The target is a histidine triad family protein, and the binder is an 85-residue minibinder.

Target sequence: MDQLFAPWRIEWVARDDDQDADADDPDDDDRCPFCALPERDDDRESKIVARSPHSFVLLNNYPYAPGHVMVIPHRHTGEFAALSDAELLDHARLKSKTLAALDAAFDPAGFNAGENLGGSAAGGSIDDHLHTHVVPRWNGDTNFMPVISDTKVLVQALDDSYDQIHEAFAGLDGALADGDDDAVRFELD

Starting binder: SSREIANFLIDEISRKARARGTPVNVEEDGGDRSLSFVMSAEDALEILEELIAETKDPLRRLALEAIYDTVEGFSGPIFVYIANN

Predicted starting complex, target first:
């Protein structure tokens, strides 16, 4: 029986970027990292690589694979039913751009994409704010270094992912790139 | 066997990574197996040093040493993928 671990956990994103969060502040929206990070004036430091009018793309601090990102609506809700039609379409369109960018950047075998839905049963650390994981899949056909003829090994640094993904987004149709440190923007509407 | 070295690497490296609290992904499909995980290069080197010290079989040791030499060229977090196909 294969053990499915949750590669899309992101508990460390806000803590790495939030120097002095006031943990005793009762205002829930000011403390949610998915609400707070897109409001900061430092997309590279926040690891936000792309933005649309209603969503953004955030690199996972603990990726399962190269190119593991999340597509996150701006609205603080755990439920798709609370999103407007415009927010739903925007999220789906940014997810489509994300798949295209990751395909260009990494040439993966495919993708796993999904959400942990259902509140207390979802298992994520930020269950109150919807986020869609996109995880590139790998197989034995690309970027492998043979160790012995019956064994294939790939070792890849993760620290360079922001630039590679950002460049891939910037090359897509409709991309508005205003520098290497700012998220690539898409109007999508 | 033809896949024995790869299966050894998958089994032993995943065991060591799990013992350190690192999540791993092991996939199996019809005898094809793969292991992937994210770890710091430093922690990966420590695991490999332990396995090299524990391993007497020359071919298994050579495979571990080849991976060690590869990881030694990195710093910070790395993605590792090992497959038997």

The site centres on a target strand, K152 to A157, which pairs with the binder's third strand through backbone hydrogen bonds. Around it lie the target's L158 and loops bearing Y64, P66, W138, F144 and M145. Every outcome and structure here reflects a computed view of the interface, not a laboratory measurement.

Each variant is compared with the parent, the best design so far. Swaps are always in the binder.

Problem: If we make N25W+Y81Q+I82E+N85E, do we lose predicted affinity?

Solution: Yes, predicted affinity falls steeply, and the parent stays. In the parent, N25 hydrogen-bonds to target Y64, Y81 lies against target W138 and F144, I82 meets target V153, and the N85 backbone bonds to target K152. The variant cannot be placed reliably. Polar side chains at 81 and 82 may suit these hydrophobic partners poorly, but no swap can be blamed alone.

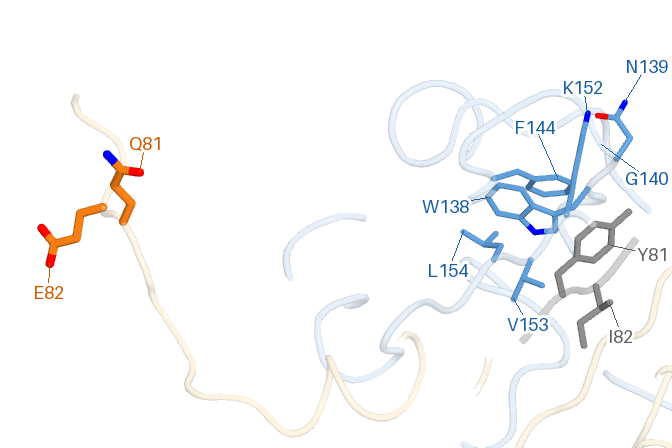
Y81Q+I82E with the variant laid onto the parent's pose, old side chains gray, new ones orange, and target residues including W138, F144 and V153 blue. In every panel, a dashed line is a polar contact in that particular model; the text counts only contacts that most of the models share.

Problem: Is V26M+F74H+I78N+F79Y expected to impair binding?

Solution: Yes, modelled binding is impaired, so the swaps are dropped. The parent's V26 has no lasting contact, but F74 and I78 cover target V155, and F79 sits among target Y64, P66 and W138. The variant's pose is uncertain; added polarity against these largely nonpolar surfaces is a plausible cause.

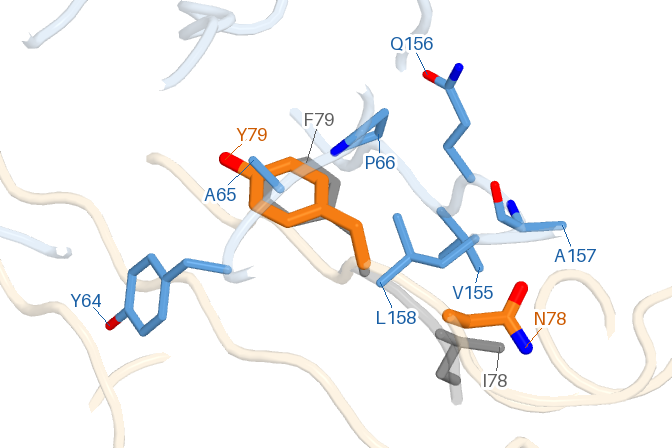
F79Y+I78N with target Y64, P66, V155 and L158.

Problem: Up, down, or flat: predicted binding after S2H+T70Y+I78W+A83T?

Solution: Down, by a wide margin, and the parent stays. Its S2 grazes target D150, its A83 backbone pairs with target K152, and its T70 and I78 rest on target V155. Large rings at 70 and 78 could crowd that valine, though there is no dependable pose to confirm this.

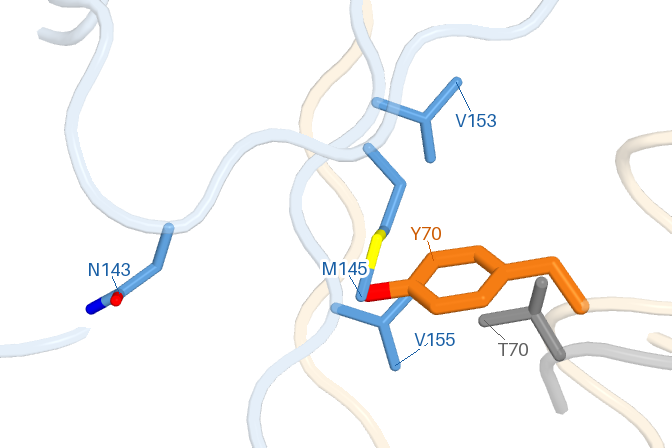
T70Y with target M145, V153 and V155.

Problem: Would V24W+E28R+L59W+A66M make the binder better?

Solution: Probably not; the prediction looks unchanged, and the parent is kept. In the third helix, M66 meets target V147 as alanine did. R28 reaches target M1, while neither tryptophan settles on the target. The extra bulk brings no evident benefit.

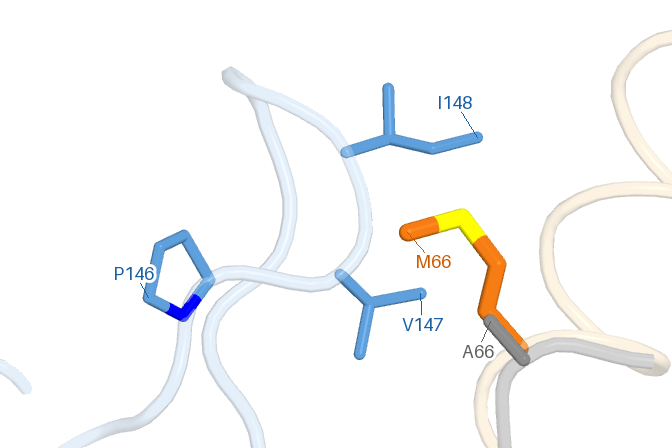
A66M with target P146, V147 and I148.

Problem: If we make R3M+V26M+L59K+A66S, do we lose predicted affinity?

Solution: No, predicted affinity is kept, though the swaps are not adopted. Binder positions 3, 26 and 59 have little or no contact before or after. S66 only brushes target V147, and the binder's A6 loses its backbone bond to target T151 while S2 settles against target D150. This edge of the interface seems tolerant.

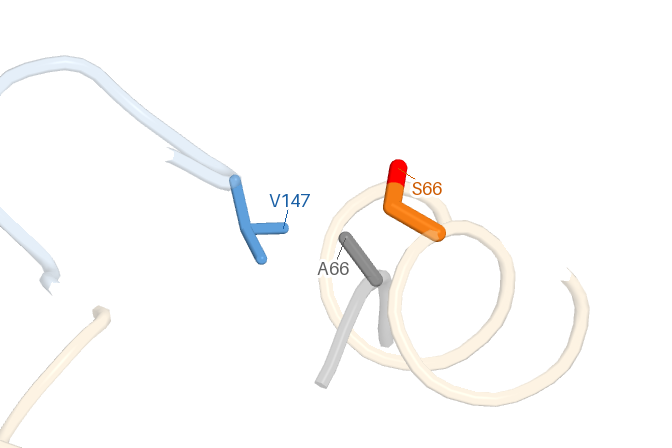
A66S with target V147.

Problem: Does S2H+V26R+Y81M+A83N impair modelled binding?

Solution: No; modelled binding is left about the same, and the parent stays. M81 gives up packing against target N139 and L154 but retains W138, F144 and the backbone bond to L154. N83 still pairs with target K152 and adds contact with F144. H2 meets target S149, and R26 finds no regular partner. Methionine can apparently replace the ring at 81, at least in this combination.

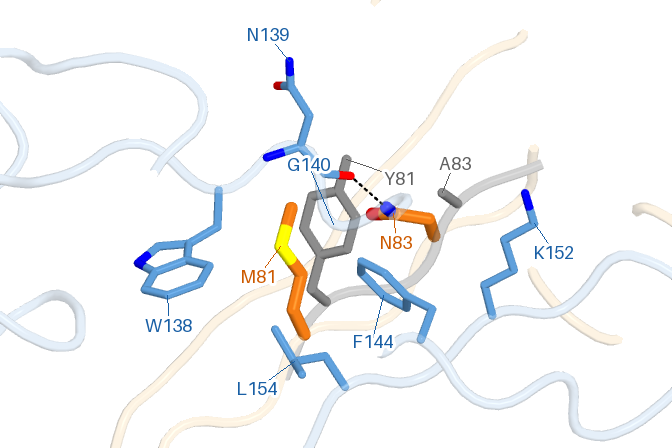
Y81M+A83N with target W138, F144, K152 and L154.

Problem: Up, down, or flat: predicted binding after R3E+V38L+V71F+Y81F?

Solution: Down, so nothing carries forward. In the parent, R3 skims target D150, V38 meets target L158, V71 meets target V155, and Y81 lies by target W138 and N139. With no reliable pose for the variant, charge repulsion at 3, crowding at 38 or 71 and the missing hydroxyl at 81 all remain possible causes.

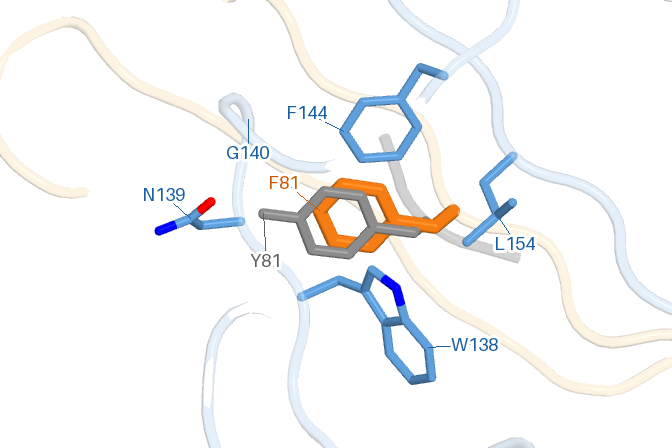
Y81F with target W138, N139, F144 and L154.

Problem: Would F79I make the binder better?

Solution: Probably, yes: predicted binding improves, and this variant becomes the parent. On the third strand, F79 touched target Y64, A65, P66, W138, L154 and L158. I79 instead rests against P63, P66 and Q156, keeping the backbone bond to Q156. The binder's P23 now meets target Y62, and N25 hydrogen-bonds to the target backbone at Y62 and P63. Isoleucine's branched shape suits a strand, and its smaller size may let this target loop sit closer.

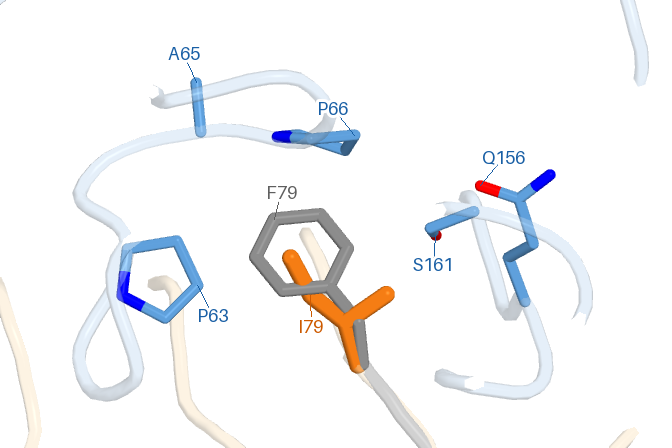
F79I, the old binder laid onto the new pose, with target P63, A65, P66 and Q156.

Problem: If we make V26I+E28T+F74M+A83S, do we lose predicted affinity?

Solution: No, we are predicted to gain it, and all these swaps enter the parent. Loop residue M74 keeps target V155 but releases Q156 and A157, while the binder's I78 picks up A157. S83 preserves the backbone pairing with target K152, T28 grazes target F5, and I26 has no stable contact. Flexible methionine may ease packing along the target strand, but its contribution is not isolated.

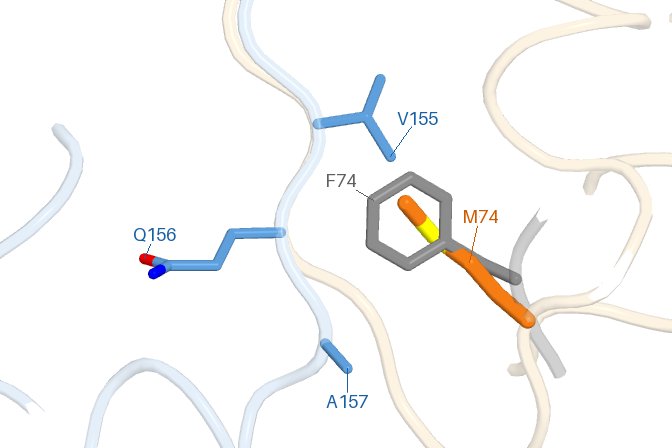
F74M with target V155, Q156 and A157.

Problem: Is D32E+S36N+A63K+A66M expected to impair binding?

Solution: Yes, modelled binding is badly impaired, and the parent stays. On the second strand, S36 bonds to the target backbone at P63, whereas N36 bonds at Y64. The binder's N25 also loses its bonds to target Y62 and P63. K63 trades target I148 for a hydrogen bond to S149, M66 meets target I148 and S149, and E32 has no consistent partner. The new contacts may fail to offset the disturbed bonding at the target's P63 loop.

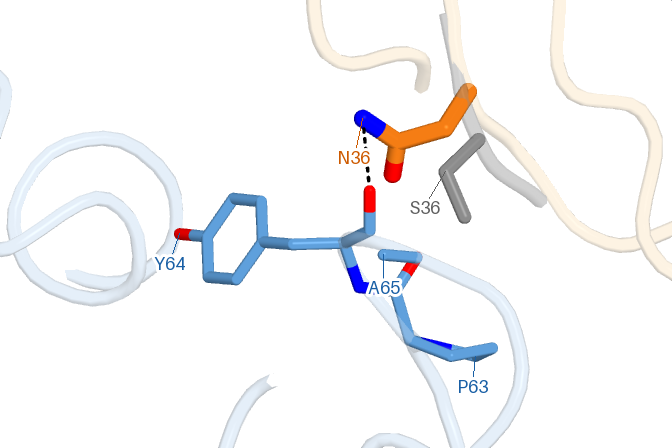
S36N with target P63, Y64 and A65.

Problem: Up, down, or flat: predicted binding after T70H?

Solution: Flat, so the parent keeps threonine. From the third helix, H70 retains contact with target V155 and also reaches M145. There seems to be room for the ring, with no clear reward for the added contact.

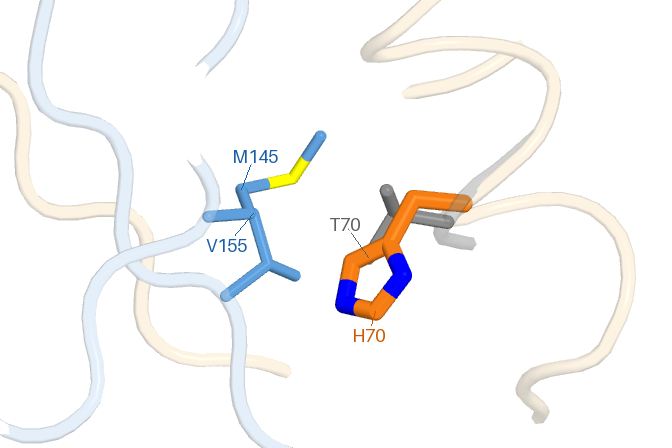
T70H with target M145 and V155.

Problem: Would S75E+I79F+Y81W+S83A make the binder better?

Solution: Probably not; the prediction looks worse, and the swaps are discarded. Backbone pairing survives at 79, 81 and 83, W81 exchanges target A65 for K152, and E75 just reaches target A157. However, the binder's N25 loses its bonds to target Y62 and P63, and V38 leaves P63. Phenylalanine's return plausibly undoes the gain from F79I, though the other swaps may contribute.

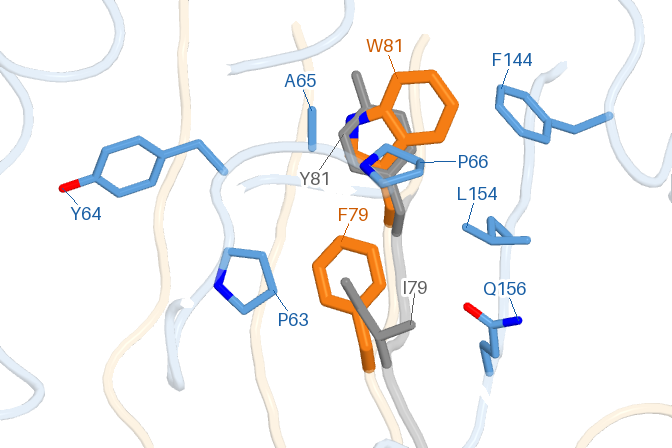
Y81W+I79F with target P63, P66, F144 and L154.

Problem: If we make S1G+D29E+L62S+T70H, do we lose predicted affinity?

Solution: No, predicted affinity rises, and this variant becomes the parent. H70 lies against target M145, whereas T70 met V155. G1, E29 and S62 make no sustained contact with the target. Since T70H alone was neutral, the contacts do not explain the gain.

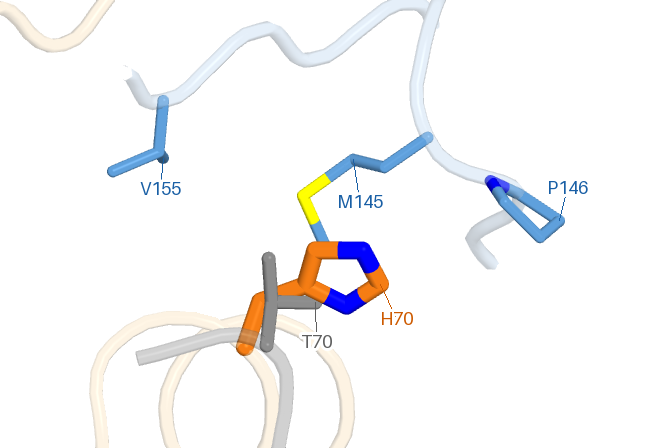
T70H with target M145, P146 and V155.

Problem: Does T22G impair modelled binding?

Solution: No; modelled binding is essentially unchanged, and the parent stays. This loop position has no persistent contact as threonine or glycine, which may explain its tolerance. Elsewhere, the binder's S2 gains a hydrogen bond to the backbone of target S149, without evident benefit.

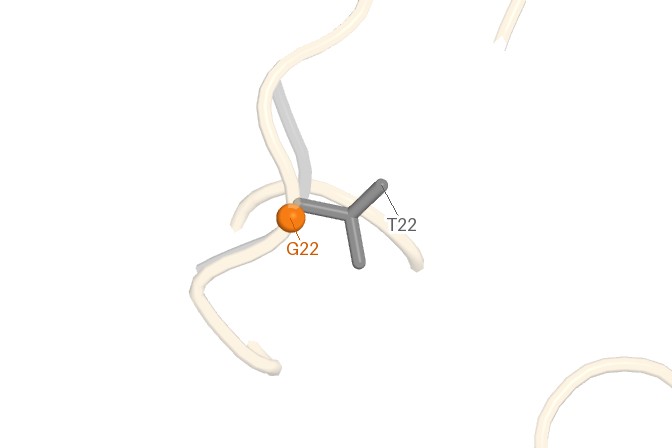
T22G, with no target residue near enough to draw.

Problem: Up, down, or flat: predicted binding after V24F?

Solution: Flat, and the swap is not kept. Unlike V24, F24 engages the target from its loop, resting on V13 and bonding to it backbone to backbone. Meanwhile the binder's E27 loses contact with target Y64, so gain and loss may cancel.

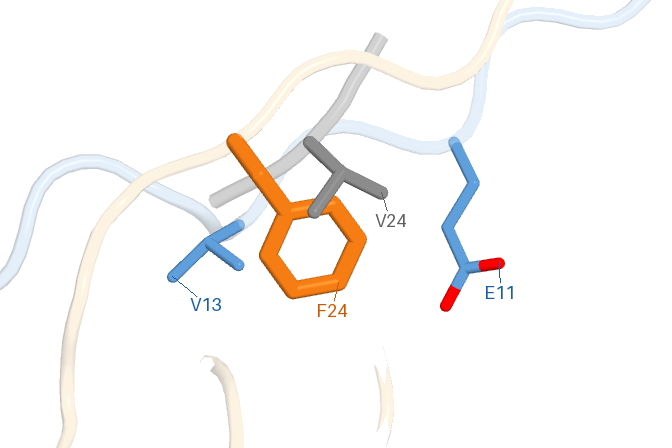
V24F with target E11 and V13.

The best design overall carries S1G+V26I+E28T+D29E+L62S+T70H+F74M+F79I+A83S. It is predicted to be far better than the start, with a confidently modelled interface.

Final binder: GSREIANFLIDEISRKARARGTPVNIETEGGDRSLSFVMSAEDALEILEELIAETKDPLRRSALEAIYDHVEGMSGPIIVYISNN

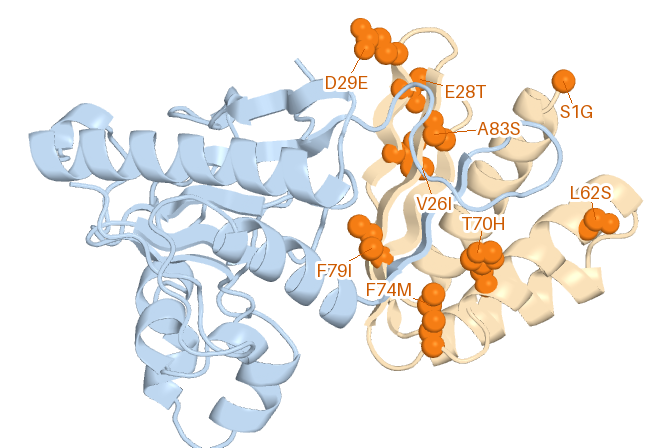
The whole final complex, with the target pale blue, the binder pale orange and side chains that differ from the start as orange spheres.

The predictions favor a binder strand whose backbone at 77, 79, 81 and 83 pairs with target L158, Q156, L154 and K152. The clearest side-chain preference is isoleucine over phenylalanine at 79, against target P63 and P66. Position 81 suits tyrosine against target W138 and F144, with methionine tolerated in one combination. The binder's hydrophobic I67 and I82 cover target V153, while V71, M74 and I78 cover V155; position 70 accepts threonine or histidine. Small polar side chains, the binder's N25 and S36, bond to the backbone of the target loop around P63.

The predictions disfavor combinations that put polar residues at 78, 81 or 82, add large aromatics at 70, 71 or 78, or break the loop hydrogen bonds made by N25. These warnings come from grouped swaps, so they are less certain than the preference at 79. An extra contact at the rim is not, by itself, a sign of better predicted binding.